Side chains at a nanobody interface with a Serratia fimbrial protein

Exposed strands beside a loop pose a mixed chemical problem: a binder has to cover hydrophobic side chains while satisfying the backbone groups and charges it takes away from water. The target here, a fimbrial-type adhesion domain-containing protein from Serratia, presents such a site. All structures and outcomes below are computed, so they are plausible predictions that await measurement.

The target sequence is: MKKYLVASMLACTALCSSAFAADGVINVTGKIVDNACVVSPTLDVRLGDAAAADFEHVGDWGYATAFFLELKDCPANTKVATVQLDGEADSNNKNLFQLISGGATGIALELIAISESGWGKQSIVPGGTSEKFSLNDGENRLSFAARYRSTDKVTAGAANATIQFSVLYN

The starting nanobody is: QLQLVESGGGLVQAGGSLRLSCTASGSAYLMGWFRQGPGKEREFVASIYVSDGKTYYADSVKGRFTISRDNAKNTLYLQMNSLKSEDTAVYYCMFYLRTTSRQYSEHWGKGTRVTVSS

This is the structural model for those sequences.
Amino acid sequence: MKKYLVASMLACTALCSSAFAADGVINVTGKIVDNACVVSPTLDVRLGDAAAADFEHVGDWGYATAFFLELKDCPANTKVATVQLDGEADSNNKNLFQLISGGATGIALELIAISESGWGKQSIVPGGTSEKFSLNDGENRLSFAARYRSTDKVTAGAANATIQFSVLYN
Amino acid sequence: QLQLVESGGGLVQAGGSLRLSCTASGSAYLMGWFRQGPGKEREFVASIYVSDGKTYYADSVKGRFTISRDNAKNTLYLQMNSLKSEDTAVYYCMFYLRTTSRQYSEHWGKGTRVTVSS
């Protein structure tokens, strides 16, 4: 039921704001504005070792490792950022990121955005986007966590992943 | 190896006060208190950032609980006033300990029991 409402909601969110009146010429104008923060292009997050025995049931999770993306030199007129996370979805659980093949099996990676309090957590699916982070001028830290989750019976091995991130400003 | 040790729990009458403390070694980034009541999931109580002292509270404890820290001792405190029976829980401290300039690990204490009698 709720999953099918997503298609209806997408149609509403895309169409409802501008569908009703158009008269005249649409002018595309813009200004060159310095509204991008400086972000390091790479970030390595080291998850600790996890024992296969820690994953007795499908859906069990490992120890979370928190990290943050650092945004520097943010302009005063840049108030909000969201972060899109891309990667291959796990074949057994499409809400989780697939690990690089050839290592541990039955396990995938969950990425989580963390609120300012340190407790509000949003699981971000492959291709998904975080909720908004409020920005201050200058330096900002956007908090995330990563953890393993079992998707089948877990076998030991390397458990690495490559995740692409994109910072979107409004 | 790294151990978070809570203290200050106990039995107290409704309307009373308790002060919890938690100490750890290491460079903390964020410190917090959580609690788990009988038959309930663990819930957030309060947190404090080391760098600027900014605090956050669950709505259920605002105005009654105060989180604070002692920078020199890397010690976290929770002053709990006007206690209610609903505050009965095992209280856990949690630290985000910095491992790199951009990475930290989450560490939990073993908990201290607070019982509020009517």
């Amino acid at each position: 039921m709720k999953k099918y409402l997503v298609a209806s909601m997408l149609a509403c969110t895309a169409l409802c704001s501008s569908a009703f009146a158009a008269d005249g010429v649409i002018n595309v104008t813009g200004k060159i504005v310095d509204n991008a923060c400086v972000v390091s292009p790479t970030l390595d997050v080291r998850l600790g070792d996890a024992a296969a025995a820690d994953f007795e049931h499908v859906g069990d999770w490992g120890y979370a490792t928190a990290f943050f993306l650092e945004l520097k030199d943010c302009p005063a007129n840049t108030k909000v950022a969201t972060v899109q996370l891309d990667g291959e979805a796990d074949s057994n659980n499409k809400n989780l990121f697939q690990l690089i093949s050839g290592g541990a099996t039955g396990i995938a990676l969950e990425l989580i955005a963390i609120s300012e309090s340190g407790w509000g957590k949003q699981s971000i699916v492959p291709g998904g986007t975080s909720e908004k982070f409020s920005l201050n001028d200058g330096e900002n830290r956007l908090s995330f966590a990563a953890r393993y989750r079992s998707t089948d019976k877990v076998t030991a091995g390397a458990a690495n992943a490559t995740i692409q991130f994109s910072v979107l400003y409004n | 190896q790294l151990q978070l040790v809570e203290s200050g729990g106990g039995l107290v009458q409704a309307g009373g006060s308790l002060r919890l403390s938690c100490t750890a070694s290491g460079s903390a980034y964020l410190m917090g208190w959580f609690r788990q009541g009988p038959g309930k999931e663990r819930e957030f109580v309060a947190s404090i950032y080391v760098s600027d002292g900014k605090t956050y509270y669950a709505d259920s404890v605002k105005g009654r609980f105060t989180i604070s820290r002692d920078n020199a001792k890397n010690t976290l405190y929770l002053q709990m006033n006007s206690l209610k029976s609903e505050d009965t829980a095992v209280y856990y401290c949690m630290f985000y300990l910095r491992t790199t300039s951009r990475q930290y690990s989450e560490h939990w204490g073993k908990g201290t029991r607070v019982t509020v009698s009517s």

Numbering runs sequentially along each chain and follows no antibody scheme. Residues are the binder's unless assigned to the target. Each mutant is compared with the parent sequence, the best design at that point.

The first mutant has arginine in place of both Tyr49, which hydrogen-bonds to the backbone of target Glu116, and Tyr104, which pairs backbones with target Ala66 and rests against it and target Phe68. It ranks lower and is set aside. No reliable pose emerges, so neither arginine can be singled out.

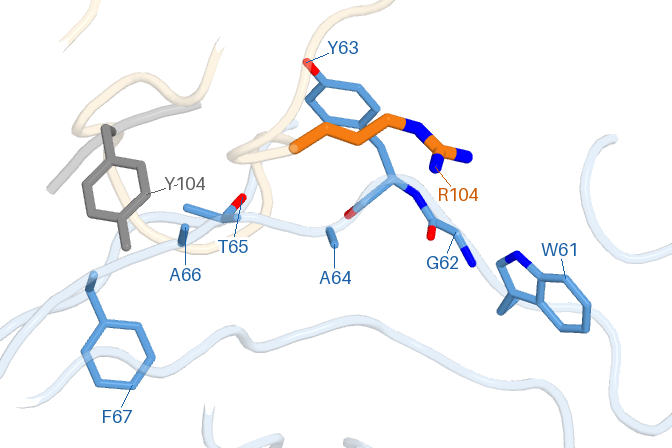
Arginine (orange) in place of Tyr104 (gray), overlaid on the parent pose near target Thr65, Ala66 and Phe67 (blue). Throughout, dashed lines are the polar contacts of just the one model drawn; the text goes by what most predictions agree on, which may be fewer bonds.

Next come isoleucine in place of Tyr104 and threonine in place of Arg102, which lies against target Leu43 and Phe68 and pairs backbones with the latter. Predicted affinity is lower, and the parent stays. The pose is uncertain, though shorter, branched side chains may cover this patch less well.

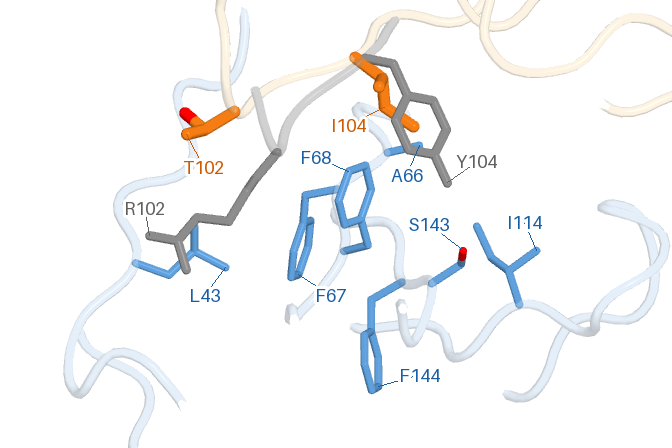
Threonine and isoleucine in place of Arg102 and Tyr104, overlaid on the parent pose near target Phe68.

Arginine in place of Tyr56 is paired with aspartate in place of Arg98. The tyrosine leans on target Glu116 and Ser117, hydrogen-bonding to the glutamate, while Arg98 has no consistent partner. This mutant comes out behind in the prediction. It cannot be placed reliably, so blaming the lost tyrosine is only an inference.

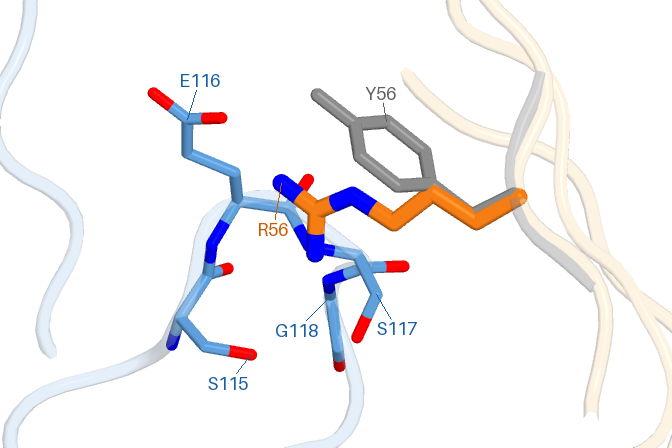
Arginine in place of Tyr56, overlaid on the parent pose near target Glu116 and Ser117.

Another mutant puts phenylalanine in place of both Tyr49, beside target Glu116, and Arg102, beside target Leu43 and Phe68. It ranks lower, with no dependable pose. Phenylalanine lacks tyrosine's hydrogen-bonding hydroxyl, which may contribute.

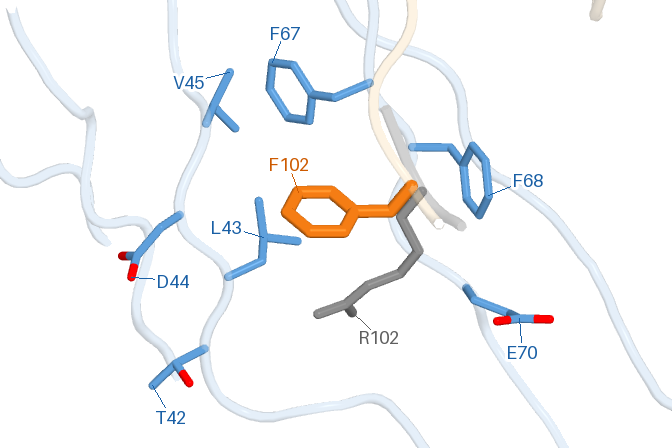
Phenylalanine in place of Arg102, near target Leu43, Phe68 and Glu70.

Lysine in place of Tyr56 removes the ring on target Glu116 and Ser117, while tryptophan in place of Tyr96 enlarges one that grazes target Ile114, Gly118 and Lys121. The prediction puts the pair behind, leaving the starting sequence as parent. The structure is too uncertain to say why.

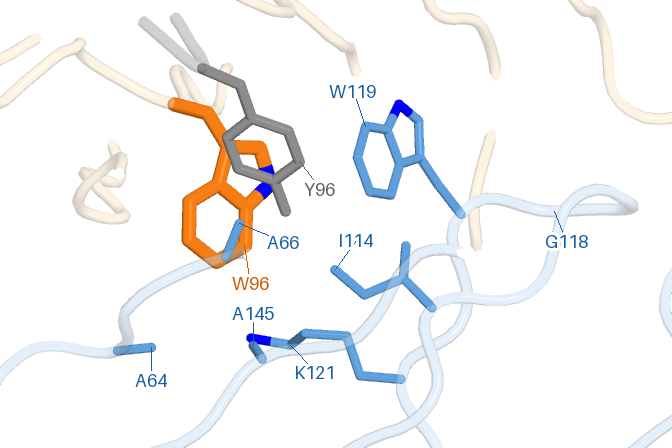
Tryptophan in place of Tyr96, near target Ile114, Gly118 and Lys121.

Now take tryptophan in place of Tyr29, which rests on target Phe68, with arginine in place of Tyr49, the partner of the target's Glu116 backbone. Predicted affinity is much higher, and this becomes the parent sequence. Trp29 spans target Ala66, Phe68, Ile114 and Ser143, and Arg49 forms a salt bridge with target Glu116. Broader burial and charge pairing may both help. Since Arg49 is acceptable here, the first mutant probably suffered from its mutation of Tyr104.

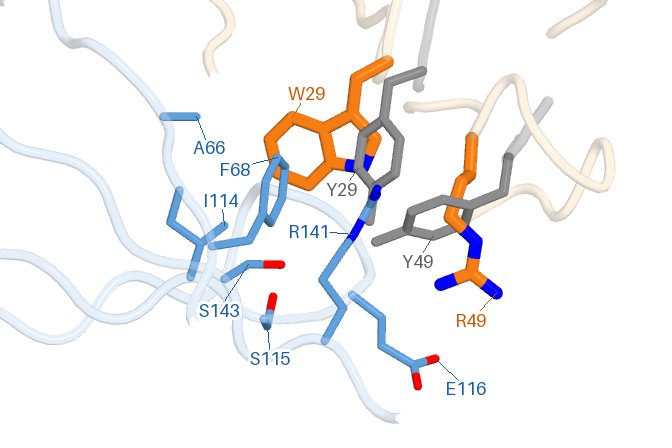
Tryptophan and arginine in place of Tyr29 and Tyr49, near target Phe68, Ile114 and Glu116.

Asparagine in place of Leu30, which touches target Ser117, comes with tryptophan in place of Tyr104, still engaged with target Ala66 and Phe68. The mutant ranks far lower and is dropped. No clear pose results; the larger ring might crowd Trp29, or the leucine's nonpolar surface might be missed.

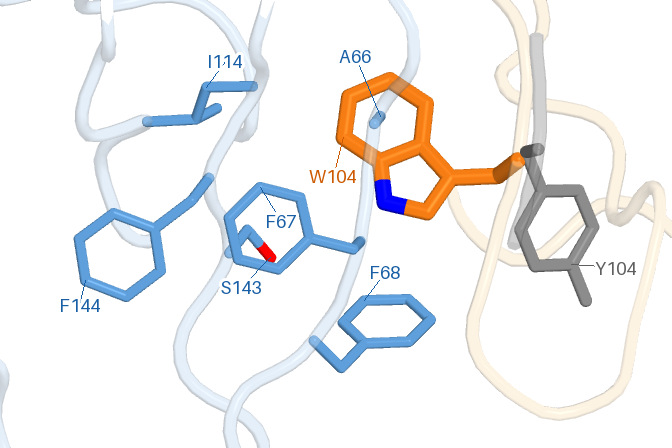
Tryptophan in place of Tyr104, near target Ala66, Phe68 and Ile114.

Tyrosine in place of Ser105 accompanies aspartate in place of Glu106. The serine skims target Ala64 and Thr65, while the glutamate lies against target Ala64, hydrogen-bonds to its backbone and forms a salt bridge with target Lys121. Predicted affinity is much lower, so neither is kept. The pose is unresolved, but aspartate could be too short or tyrosine too bulky.

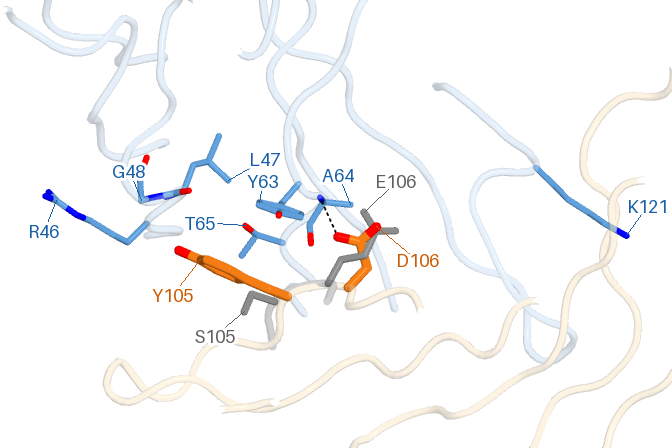
Tyrosine and aspartate in place of Ser105 and Glu106, near target Ala64, Thr65 and Lys121.

The next mutant has leucine in place of the lightly engaged Ser105 and tyrosine in place of Arg102, which now only brushes target Leu43, Ala66, Phe67, Phe68 and Glu70. It comes out ahead in the prediction, and both mutations carry forward. Leu105 settles on target Tyr63 and Leu30 on target Gly118, while Tyr102 stays peripheral. Added nonpolar contact probably outweighs the accompanying loss of Arg49's salt bridge.

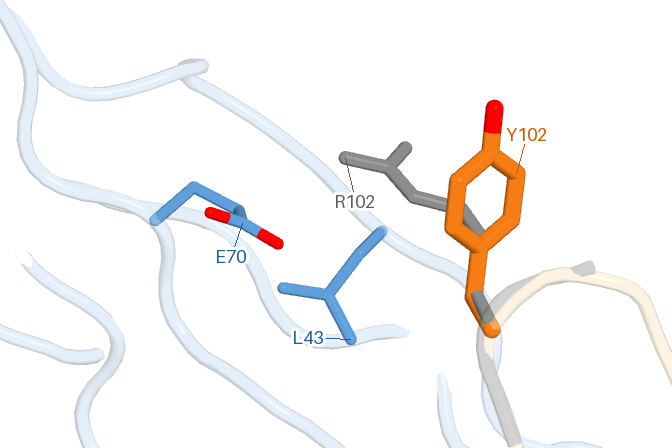
Tyrosine in place of Arg102, near target Leu43 and Glu70.

Glycine in place of Ser47 removes a hydroxyl bonded to the backbone of target Ser117, and alanine in place of Ser101 alters a residue with no lasting contact. The modelled interface improves, giving a new parent. Gly47 just grazes target Trp119, and Ala101 remains unengaged. Tyr56 trades packing on target Glu116 for target Trp119, Arg49 bonds to the target's Glu116 backbone, and Tyr96 reaches target Ala64. The benefit may be indirect, with glycine leaving its neighbours room to settle.

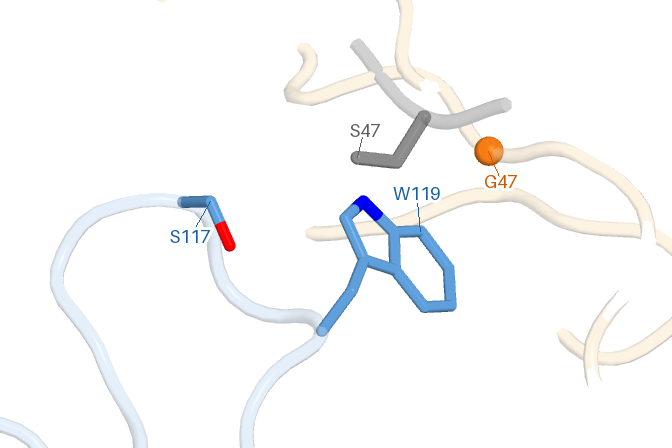
Glycine in place of Ser47, near target Ser117 and Trp119.

Tyrosine in place of Arg49, at the target's Glu116 backbone, is combined with phenylalanine in place of Tyr104, at target Ala66 and Phe68. This ranks lower and is not retained. Phe104 keeps the old contacts, and Tyr49 bonds to the backbones of target Glu116 and Gly118 while touching target Ser117. Tyr96 leaves target Ala64, but Gln103 and Glu106 gain partners, so the contacts do not readily explain the decline.

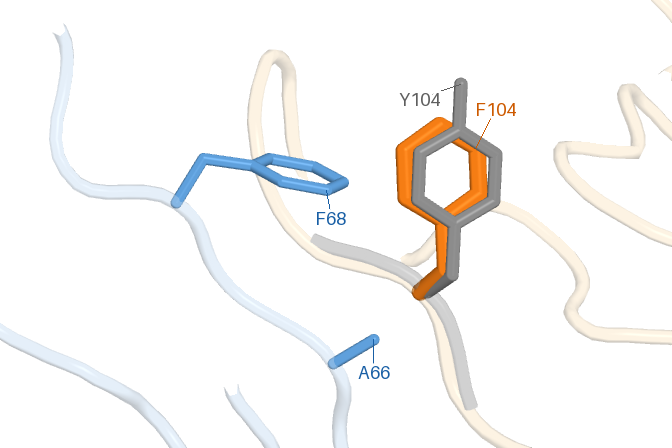
Phenylalanine in place of Tyr104, near target Ala66 and Phe68.

Asparagine in place of Arg49 shortens that same hydrogen-bond donor, and isoleucine in place of Tyr96 removes a ring lying on target Ala64 and Ala66. The mutant falls far behind in the prediction. There is no trustworthy pose, though insufficient reach at either position is plausible.

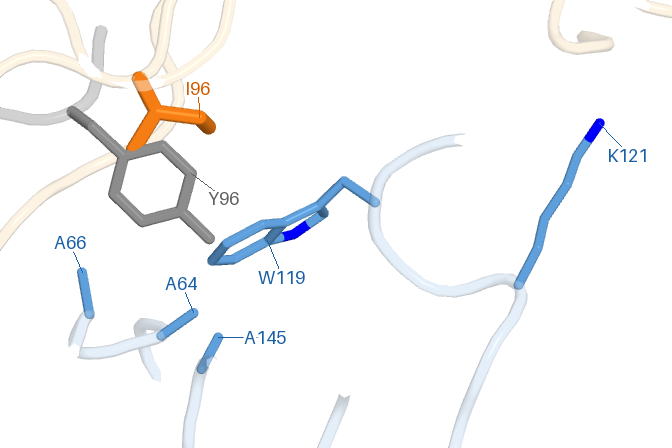
Isoleucine in place of Tyr96, near target Ala64 and Ala66.

Threonine in place of Tyr104 and leucine in place of Glu106 change the residues that pair backbones with target Ala66 and Ala64. Predicted affinity is far lower, and the binder finds no definite position. The original side chains may help hold this stretch of backbone against the target.

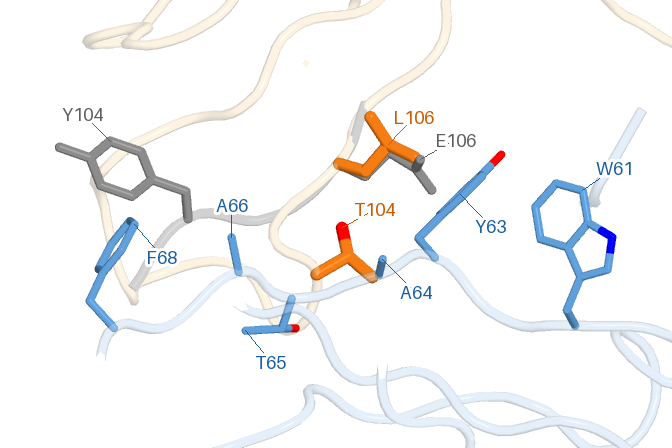
Threonine and leucine in place of Tyr104 and Glu106, overlaid on the parent pose near target Ala64, Ala66 and Phe68.

Serine in place of Leu30, which covers target Gly118 and Trp119, goes with leucine in place of Gly32, which hardly reaches that tryptophan. The modelled interface deteriorates, and the parent stands. Ser30 bonds to the backbone of target Ser117, and Leu32 meets target Trp119 while Met94 loses it. Arg49 swaps its backbone bond for the salt bridge. The new contacts apparently fail to repay the disturbed packing.

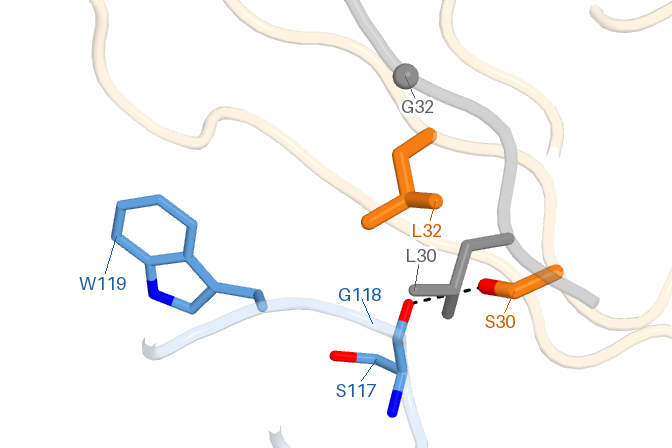
Serine and leucine in place of Leu30 and Gly32, near target Ser117, Gly118 and Trp119.

Arginine in place of Gly32, beside target Trp119, is joined by serine in place of Leu105, which sits on target Tyr63. The combination ranks far lower. Arg32 hydrogen-bonds to the backbone of target Gly118 and Ser105 to target Thr65, but Leu30, Phe34 and Met94 all lose their packing against target Trp119. Polar bonds seem a poor exchange for that hydrophobic cover.

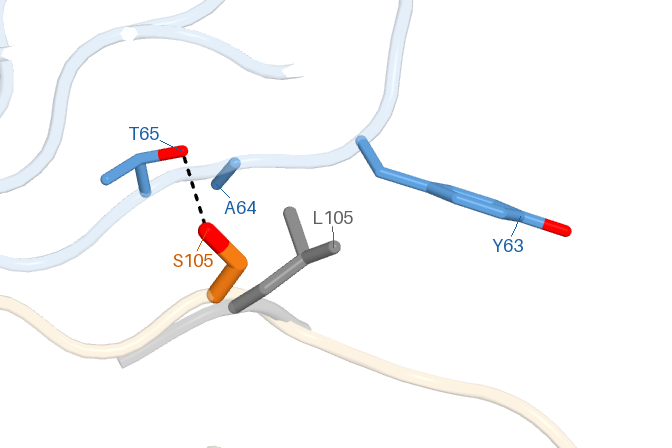
Serine in place of Leu105, near target Tyr63 and Thr65.

Aspartate in place of Leu30 and serine in place of Tyr96 remove side chains resting on target Gly118 and Trp119 and on target Ala64 and Ala66, respectively. The modelled interface deteriorates sharply. Asp30 only brushes target Trp119, Ser96 has no stable partner, and the binder shifts. Thr99 and Tyr102 gain contacts, but Trp29 leaves target Ala66, Phe68 and Ile114, suggesting that one or both original residues support the whole pose.

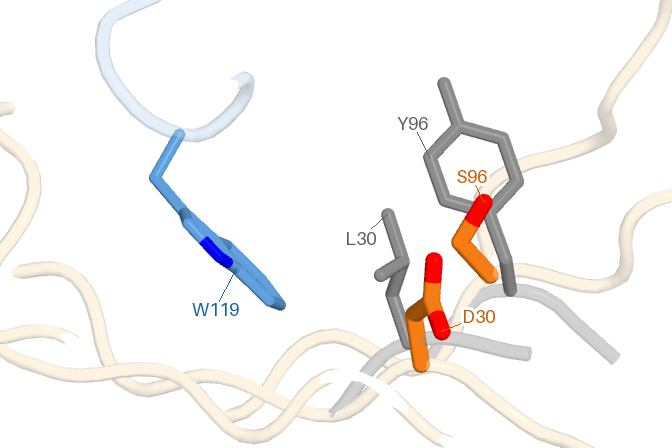
Aspartate and serine in place of Leu30 and Tyr96 near target Trp119, with the parent overlaid on the new pose.

The best design carries Trp29, Gly47, Arg49, Ala101, Tyr102 and Leu105. It ranks far higher than the start, and its interface is confidently predicted.

Its sequence is: QLQLVESGGGLVQAGGSLRLSCTASGSAWLMGWFRQGPGKEREFVAGIRVSDGKTYYADSVKGRFTISRDNAKNTLYLQMNSLKSEDTAVYYCMFYLRTTAYQYLEHWGKGTRVTVSS

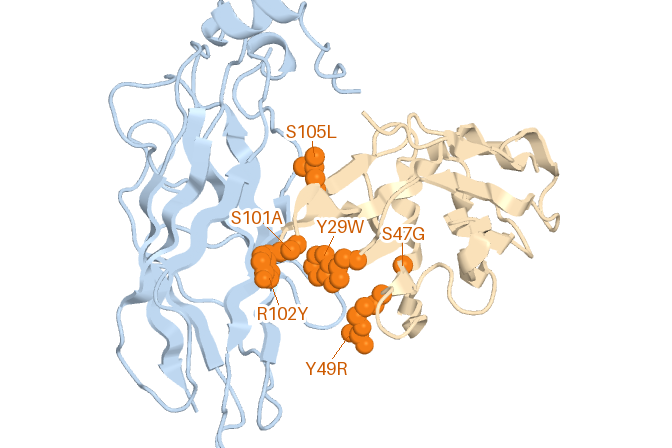
The final complex, with the target pale blue, the binder pale orange and side chains differing from the start as orange spheres.

The predictions favor a binder that covers the target's aromatic residues and pairs with its exposed backbone. That means Trp29 and Tyr104 over target Phe68, Leu105 and Trp108 on target Tyr63, and a hydrophobic enclosure of Leu30, Phe34, Phe44, Tyr56 and Met94 around target Trp119, with glycines at 32 and 47 leaving room. Tyr96 covers target Ala64 and Ala66, while Gln103, Tyr104, Glu106 and Arg49 bond to the target backbone at Arg46, Ala66, Ala64 and Glu116, respectively.

Because the mutations come in pairs, individual preferences remain inferences. With that caution, the predictions argue against polar residues at 30, bulk at 32, and replacing Tyr56, Tyr96, Tyr104 or Glu106. They also disfavor gaining a hydrogen bond or salt bridge at the expense of packing around the target's tryptophan.